# Mutational analysis of a minibinder against a Ramlibacter winged helix-turn-helix protein

The starting design is a 67-residue minibinder that sits against an extended stretch of its target, a winged helix-turn-helix domain-containing protein from Ramlibacter. All structures and changes in binding described here are computed, and none has been measured.

Target sequence, possibly one domain of the protein: MKTKHPTRVKLLDSDTGEVIDDGDMVYVPRRLRMKEGWFMAMQDGLAMLAKQPLRGESMRVLLYLMSEMEFENYVRPTHSEIAAALSMQRPNVTRAIRELRERKVLIDGEHGSLRLESSYGWKGKVKSLRDHQQVQQRECEQVARADAEAAMA

Starting design: QILFFERKDDVSVMAFPDPNKPDYYTVVKIDLDEGEIIILDVDRSKLGPGLTLVVNIDGFETEIPFQ

Co-folded model of the target and the binder:
């Protein structure tokens, strides 16, 4: 049992609220972690992705990376690992990754890593997604303001 | 048949009799934010109509009425 608050079970009369049993109920607890291999997919993001004019190999690479995605959307496979897994030539993997980055489907993460852009899906806590999207929104607003100012010049 | 279901934010609680464990009533808390499932098999000998089972799991309290 982790250090979380202990489980408590009691029994009340539904009509009066009188406590019938407090703490003497027999129960058998189990705590399970959710099984691996899932992430939250965004329906609007999937629709946007389907409309992207991506090469077929780029879509294959993307699907593989989504299947291997770590918490907070980090993608760890190297170009060589992707090539081996998908039976692709390494230069074609590099080209696919470049296309995915150019279209902002993959974005930069910390320490030179890559992440799936969160509008397409999310692997992690919901609170962490909200925090990530708030930072991303502020960055997009700064870029849009700079572009508008440049266009006016 | 599911006899109880409740959701608040990222936490869901359901409760049902488990045909594979006839001496128990099963309460399941699903916490999507923490990525955990907590299962309690509660001895059903004291449960019955007109009673309410109150379960507190990790500070999350749920009241399960029996009809």
């Amino acid at each position: 049992m982790k250090t979380k608050h202990p489980t408590r079970v009691k029994l009340l009369d539904s009509d009066t609220g009188e406590v019938i049993d407090d703490g003497d109920m027999v129960y058998v607890p189990r705590r399970l972690r959710m099984k691996e291999g899932w992430f939250m997919a965004m329906q609007d993001g999937l629709a946007m992705l389907a409309k992207q004019p991506l090469r077929g190999e780029s879509m294959r690479v993307l699907l593989y990376l989504m299947s291997e995605m770590e918490f907070e959307n980090y993608v760890r496979p190297t170009h060589s690992e992707i090539a081996a897994a998908l039976s692709m030539q390494r230069p074609n993997v590099t080209r696919a990754i470049r296309e995915l980055r150019e279209r902002k489907v993959l974005i930069d993460g910390e320490h030179g890593s890559l992440r799936l852009e969160s509008s397409y899906g999310w692997k992690g806590k919901v609170k962490s997604l909200r925090d990530h999207q708030q930072v991303q929104q502020r960055e997009c607003e700064q870029v849009a303001r700079a572009d508008a100012e440049a266009a006016m010049a | 048949q599911i006899l109880f279901f409740e959701r608040k934010d990222d936490v869901s609680v359901m409760a049902f009799p488990d045909p594979n464990k006839p001496d128990y009533y099963t309460v399941v808390k699903i916490d999507l934010d923490e990525g955990e499932i907590i299962i309690l098999d509660v001895d059903r000998s004291k449960l019955g109509p007109g009673l309410t089972l109150v379960v507190n799991i990790d500070g999350f309290e749920t009241e399960i009425p029996f009809q």

The binder attaches mainly by strand pairing. Its fourth strand (G35 to D43) forms backbone hydrogen bonds along target V26 to M34, and its fifth (G50 to N56) does so along target R8 to S14. Binder L40 rests on target T7, Y27 and P29, while binder L51 and L53 rest on target L11. Each variant is made from, and compared with, the best design so far, called the reference. All mutations are in the binder.

1. The predicted effect of K21V, E36S and D41G on binding is unfavorable. The variant cannot be placed reliably on the target. K21V removes a like charge near target R30, but E36S gives up salt bridges to target K4 and R31. Glycine at 41 may also loosen the strand where it pairs with target V28.

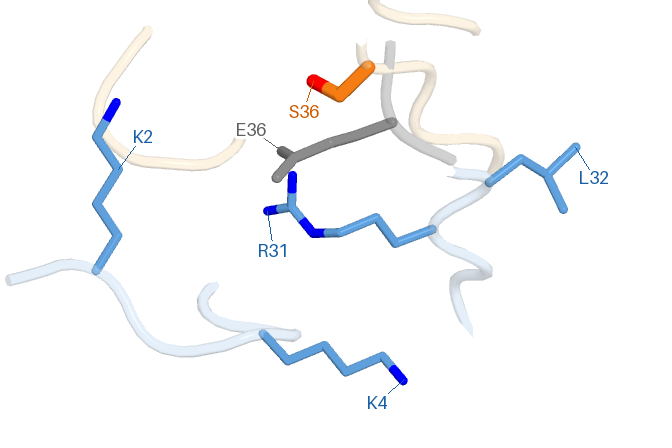
E36S near target K4, R31 and L32, with the old side chain in gray, the new one in orange and target residues in blue. In every panel, a dashed line is a polar contact in that particular model; the text goes by what most predictions agree on, which may be fewer bonds.

2. When D41L, L53Y and V54R are introduced, the complex is predicted to be weaker. Its arrangement becomes uncertain. In the reference, D41 pairs with target V28, L53 touches target L11, and V54 lies against target K10 and L12. Arginine beside that lysine could be repelled, although the three mutations are not separated.

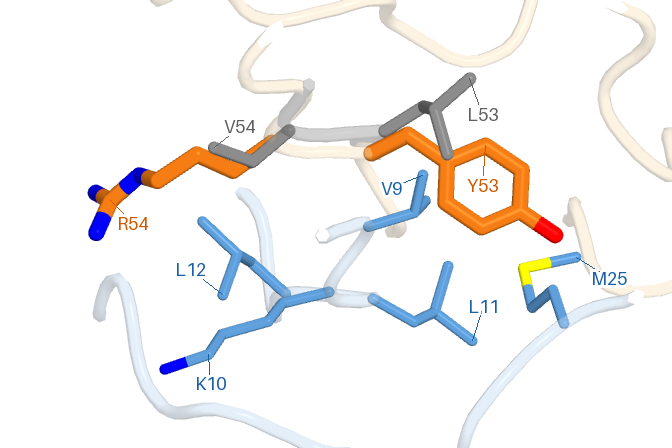
L53Y and V54R with target V9, K10, L11, L12 and M25.

3. For modelled binding, the combination of L47K, L53I and N56D is detrimental. No dependable binding geometry emerges. L47K puts a charge where leucine grazed the nonpolar target L11 and M25, and L53I reshapes a side chain resting on target L11. Either could matter, while N56 pairs with target R8 through backbone atoms that aspartate shares.

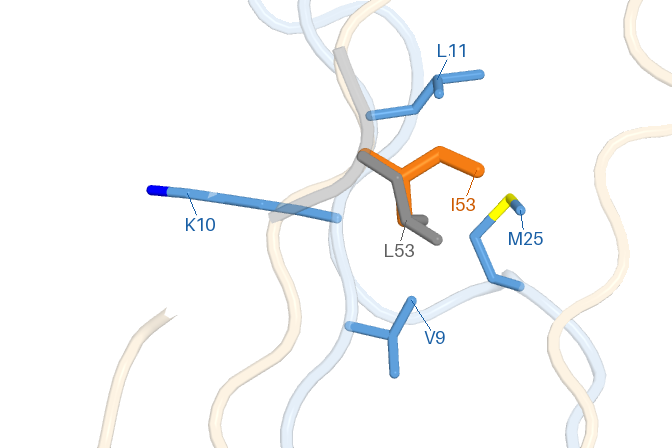
L53I, overlaid on the earlier design's pose, with target V9, K10, L11 and M25.

4. Once L53F is made, the predicted interaction is undermined. This mutation alone leaves the binder without a well-defined position. Phenylalanine is hydrophobic like leucine, so shape is the likelier problem. Together with the tyrosine and isoleucine variants, it suggests that the space beside target L11 suits leucine's flexible, forked side chain.

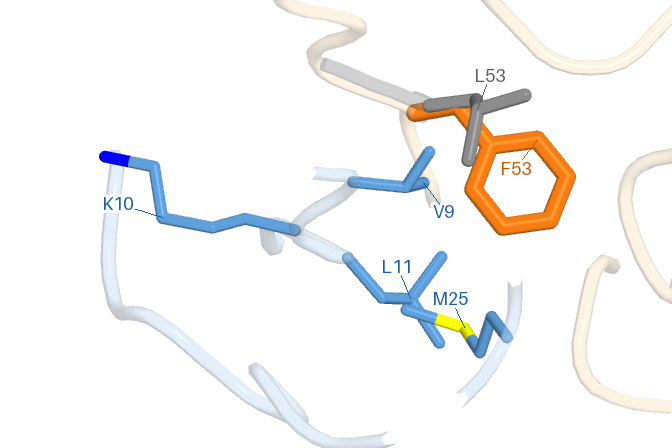
L53F with target V9, K10, L11 and M25.

5. Together, E36Y, I38V and L47M have an unfavorable computed effect on binding. The docking is unresolved. Tyrosine cannot replace the salt bridges from E36 to target K4 and R31, a plausible cost. The other changes are milder, trimming a side chain on target R31 and replacing one at the fringe of target L11 and M25.

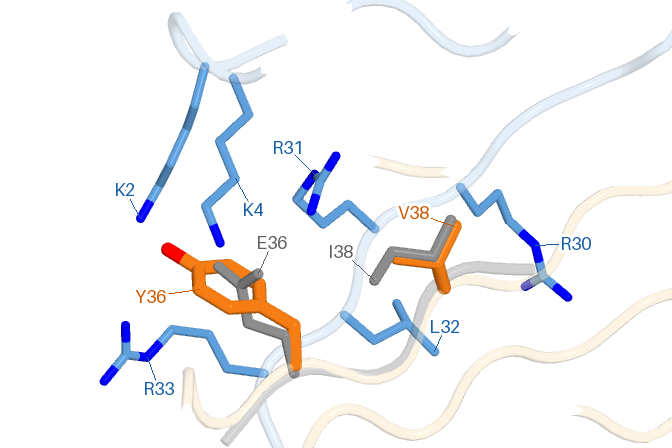
E36Y and I38V, overlaid on the earlier design's pose, with target K4, R30, R31 and R33.

6. With L32D, L40G and L47Y, the modelled complex is weaker. The binder finds no convincing placement. L32D sets a charge where leucine met target M34, L40G deletes the side chain covering target T7, Y27 and P29, and L47Y adds bulk near target M25. Lost hydrophobic packing is a reasonable explanation.

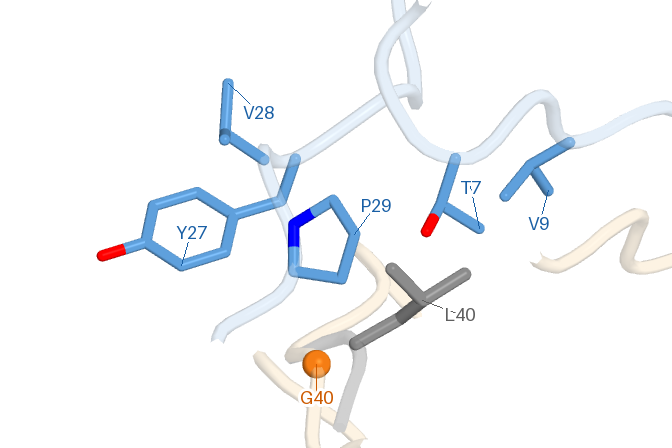
L40G with target T7, V9, Y27, V28 and P29.

7. The set I39L, D43F and N56A is predicted to be detrimental to binding. Its orientation on the target is uncertain. The original residues pair by backbone with target R30, V26 and R8, respectively. The new ones could in principle do the same, so the contacts do not identify a cause.

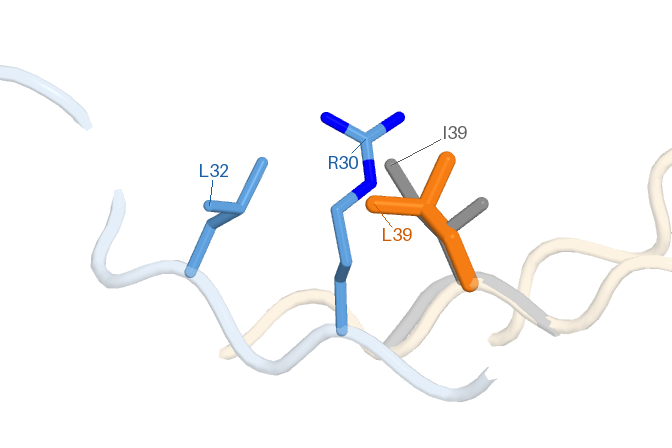
I39L, overlaid on the earlier design's pose, with target R30 and L32.

8. Once P19E is made, the predicted interaction is strengthened. The loop proline had no stable contact, whereas glutamate lies against target R55, forms a salt bridge with it and hydrogen-bonds to the backbone of target G56. The binder also shifts: Q1 pairs with target L54, and I2 meets target A50 and M59. Binder K21 leaves the like-charged target R30, while D10 and I39 lose packing on target V126 and R30, respectively. The gain may reflect this repositioning as well as the salt bridge. This variant becomes the reference.

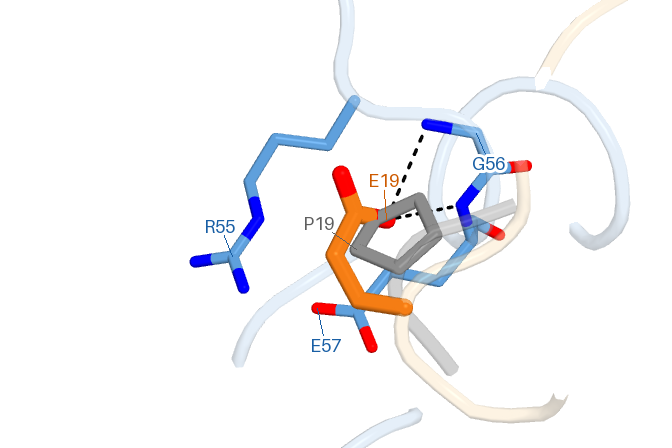
P19E, with the old binder overlaid on the new pose, beside target R55, G56 and E57.

9. The computed effect of G35F and E36Y on binding is strongly unfavorable. No reliable complex is obtained. G35 pairs with target M34, where a large ring may not fit, and E36 now forms salt bridges with target R31 and R33. All three replacements of E36 so far accompany losses, though never as single mutations.

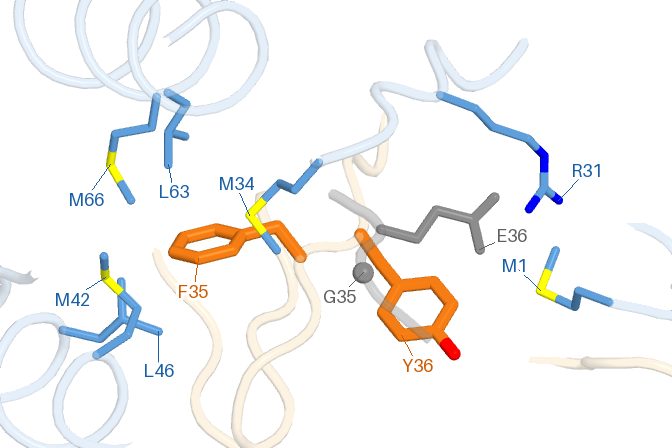
G35F and E36Y, overlaid on the earlier design's pose, with target R31, M34, M42, L46 and L63.

10. When E19P, V28A and N56D are introduced, the predicted complex is weaker. Its geometry is again in doubt. Restoring proline removes the interactions with target R55 and G56, consistent with variant 8. V28A also shortens a side chain resting on target L63, while N56D alters a residue paired with target R8.

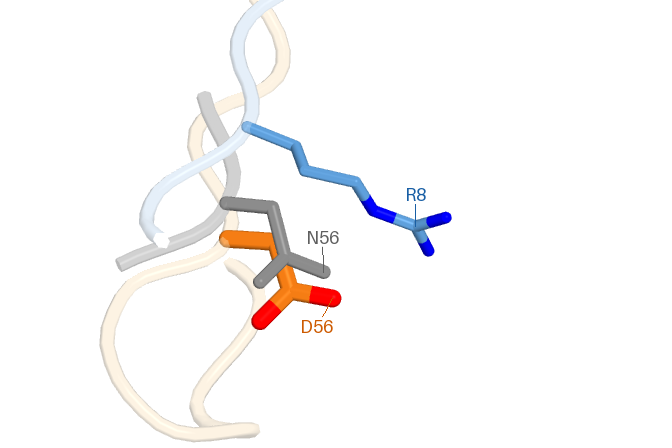
N56D with target R8.

11. For predicted binding, L51E is essentially neutral. Glutamate retains the packing on target L11 and the backbone hydrogen bond to target S14, and also reaches target I20. Its methylene groups may stand in for leucine. Elsewhere, binder L47 settles on target L11 and binder D18 leaves target G56 and E57. The reference is unchanged.

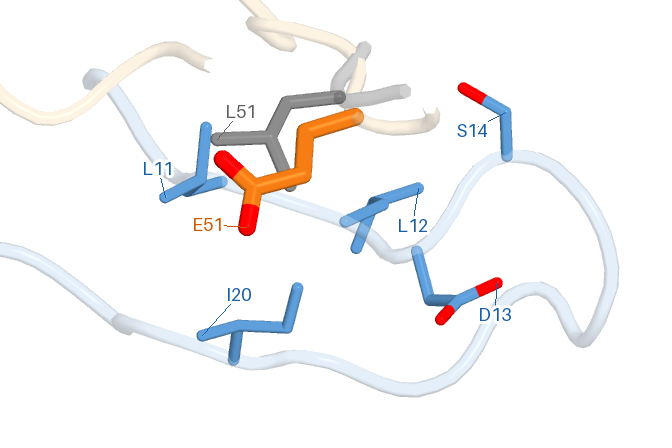
L51E with target L11, D13, S14 and I20.

12. Once I2V, I38V and N56D are made, the modelled interaction is strengthened. V2 keeps target A50 but loses target M59, and V38 touches target P29 as well as R31. D56 retains the backbone pairing with target R8, whose positive charge may suit it, although no salt bridge appears. Binder Q1 gains target P53, while binder D18 and K21 lose packing on target G56 and E57 and on target R60, respectively. All three mutations are carried forward. I38V and N56D both appeared in losing variants, showing how poorly a group's outcome describes each member.

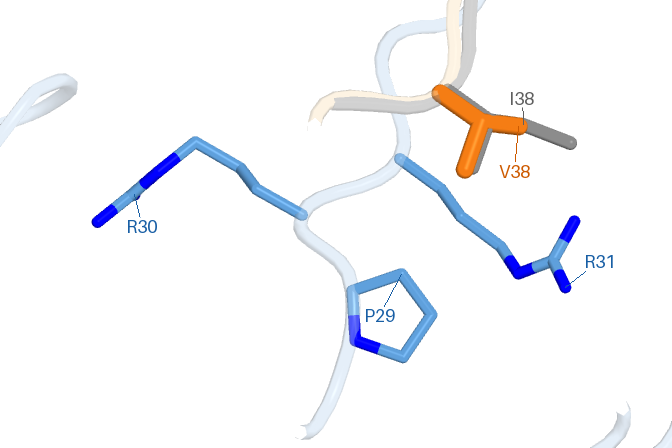
I38V with target P29, R30 and R31.

13. The predicted effect of R7Q, K21M and V42I on binding is strongly favorable. Q7 gives up a salt bridge to target D44 but stays against target Q43 and hydrogen-bonds to its backbone. M21 removes a positive charge beside target R60. I42 keeps target V9 and exchanges target M25 for Y27, and binder D41 and D43 regain their backbone pairing with target V28 and V26. Binder Y24 and L53 lose packing on target Y27 and V9, respectively. Less repulsion and better strand pairing could both contribute, and the variant becomes the reference.

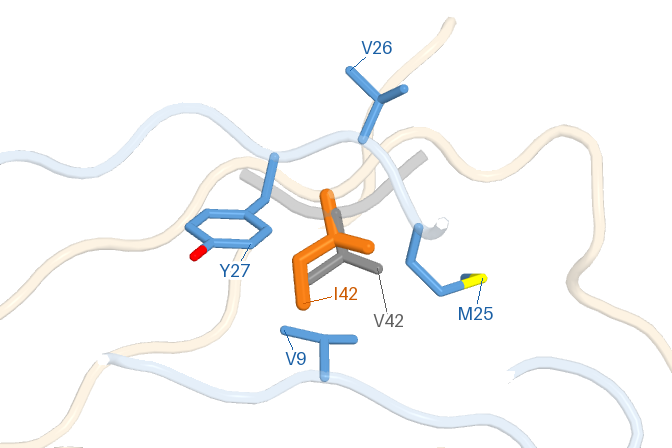
V42I with target V9, M25, V26 and Y27.

14. With E19R, K46N and I57V, the complex is predicted to be much weaker. The binder has no trustworthy placement. E19R puts a positive charge beside target R55, and K46N removes a salt bridge to target D21 from a residue that also rests on target M25. These seem likelier causes than trimming I57, which only brushes target R31.

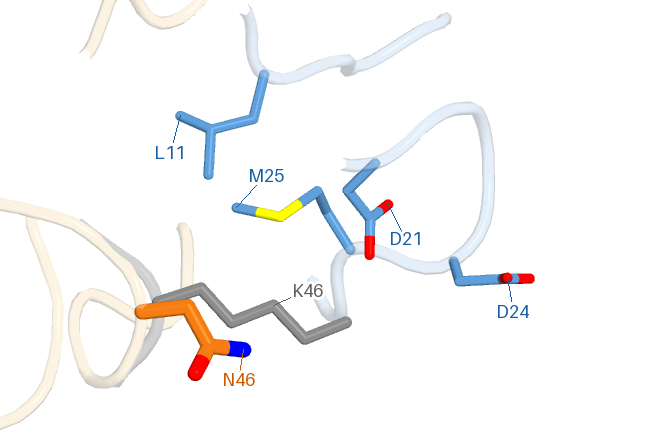
K46N, overlaid on the earlier design's pose, with target L11, D21, D24 and M25.

15. For computed binding, the combination of D18H, L47M and V55Q is highly detrimental. The binding mode is left unresolved. D18 lies near the like-charged target E57 but forms a salt bridge with target R60, which histidine is unlikely to reproduce. L47 and V55 hardly contact the target, though a polar residue at 55 could disturb the binder's own fold.

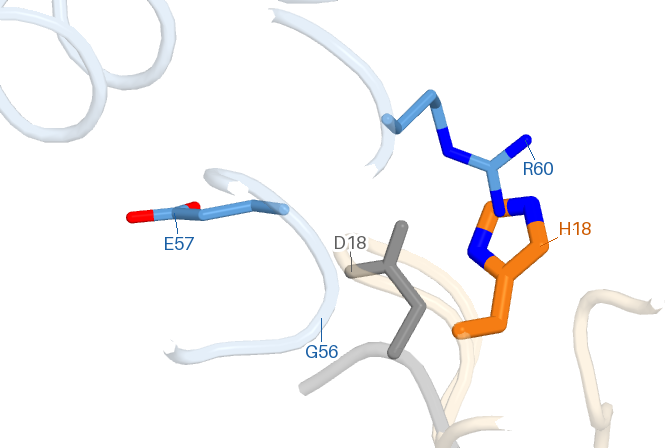
D18H, overlaid on the earlier design's pose, with target G56, E57 and R60.

16. Once E19Y, L32K and V54Q are made, the predicted interaction is severely undermined. No credible docking results. Tyrosine removes the acid beside target R55, lysine brings charge to where L32 meets target M34, M42 and Q43, and glutamine replaces a compact valine against target K10 and L12. Any of these could account for the loss.

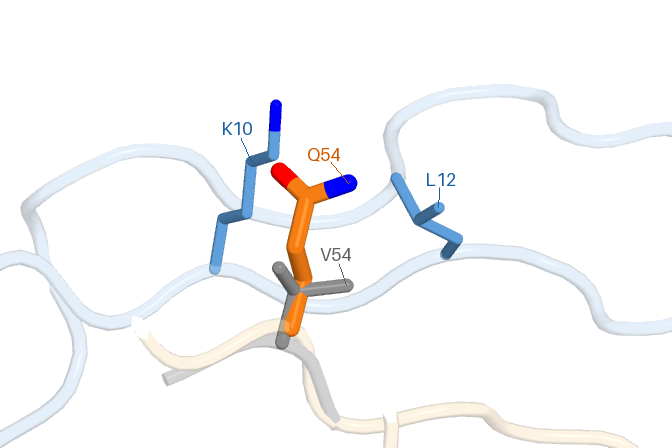
V54Q, overlaid on the earlier design's pose, with target K10 and L12.

17. Together, F5N, D18E and I37M have a strongly unfavorable modelled effect on binding. The complex is poorly defined. F5N removes the ring covering target L46, A47 and A50, probably a substantial cost. D18E keeps the charge near target R60 but lengthens its reach, and I37M replaces a β-branched strand residue resting on target L32 and M34.

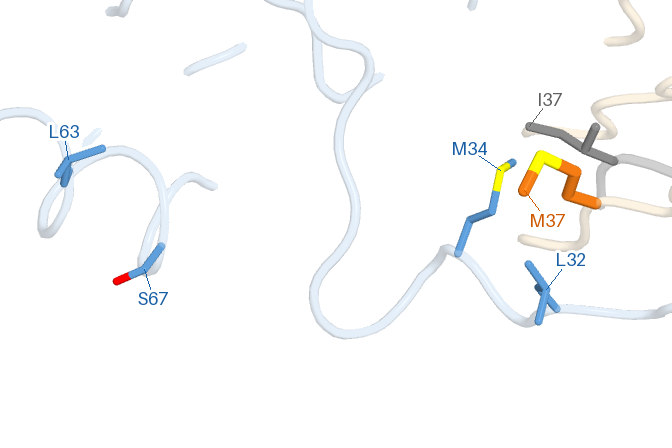
I37M with target L32, M34, L63 and S67.

18. When E34K and L47I are introduced, the predicted complex is tighter. Position 34 loses its salt bridge to target K2 and its hydrogen bond to target R33, and binder E36 loses its salt bridge to target R31. However, I47 sits against target M25, which leucine only grazed, and binder L53 joins it there as binder K46 withdraws. Improved hydrophobic packing may outweigh the polar losses, though neither mutation is tested alone. Both are carried forward.

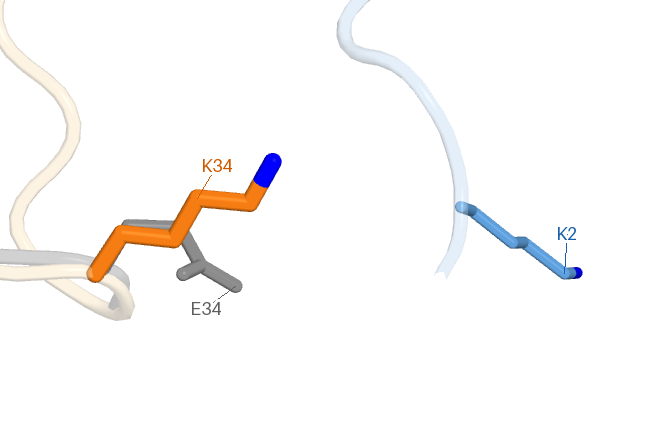
E34K with target K2.

19. For predicted binding, the set S12T, L51E and E63N is detrimental. T12 gains a hydrogen bond to target Q43 and packs against target L46, while position 63 makes no lasting contact before or after. E51 keeps its bond to target S14 but trades target L11 for I20. Binder I30 leaves target L63, and binder D41 and D43 lose their strand pairing, which may outweigh the local gains. L51E was neutral in an earlier background, so it cannot simply be blamed. The reference stands.

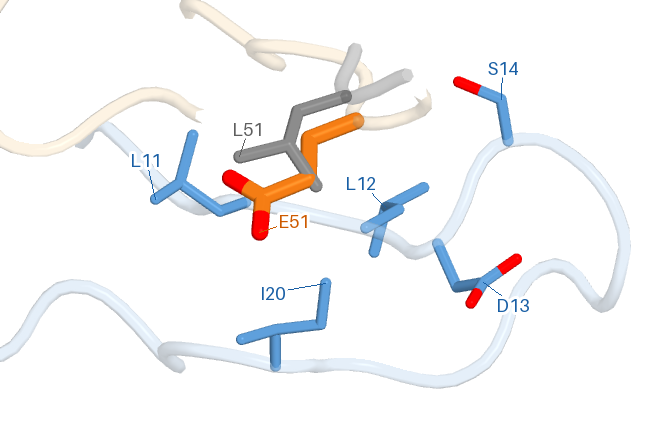
L51E with target L11, D13, S14 and I20.

The best design overall is variant 18, carrying I2V, R7Q, P19E, K21M, E34K, I38V, V42I, L47I and N56D. Its interface is modelled with confidence, and its predicted binding is far better than that of the starting design.

Final design: QVLFFEQKDDVSVMAFPDENMPDYYTVVKIDLDKGEIVILDIDRSKIGPGLTLVVDIDGFETEIPFQ

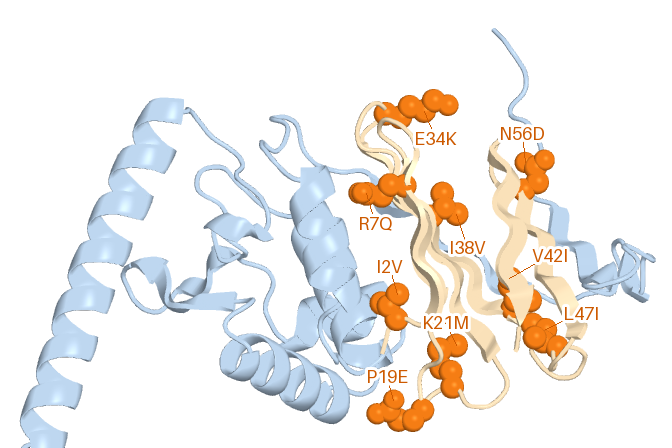
The final complex, with the target in pale blue, the binder in pale orange and side chains that differ from the start as orange spheres.

The predictions favor a binder that pairs its strands with target R8 to S14 and V26 to M34 and supports them with aliphatic side chains. Binder L40, I42, I47 and L53 cover the surface formed by target V9, L11, M25, Y27 and P29, while binder L32 and I37 meet target M34. On the target's helices, binder F5, M14, F16, V28 and I30 supply nonpolar cover for target L46, A50, M59 and L63.

Around this packing, the predictions favor acids at binder 19 for target R55, at 18 and 41 for target R60, and at 36 for target R33. They also favor lysine at 46 for target D21, glutamine at 7 for target Q43 and an uncharged residue at 21. The best-supported changes to avoid are an aromatic ring at 53 and proline at 19. Evidence from combined mutations also argues against charge at 32, bulk at 35, loss of the acid at 36, polar residues at 54 and removal of the hydrophobic side chains at 5 and 40.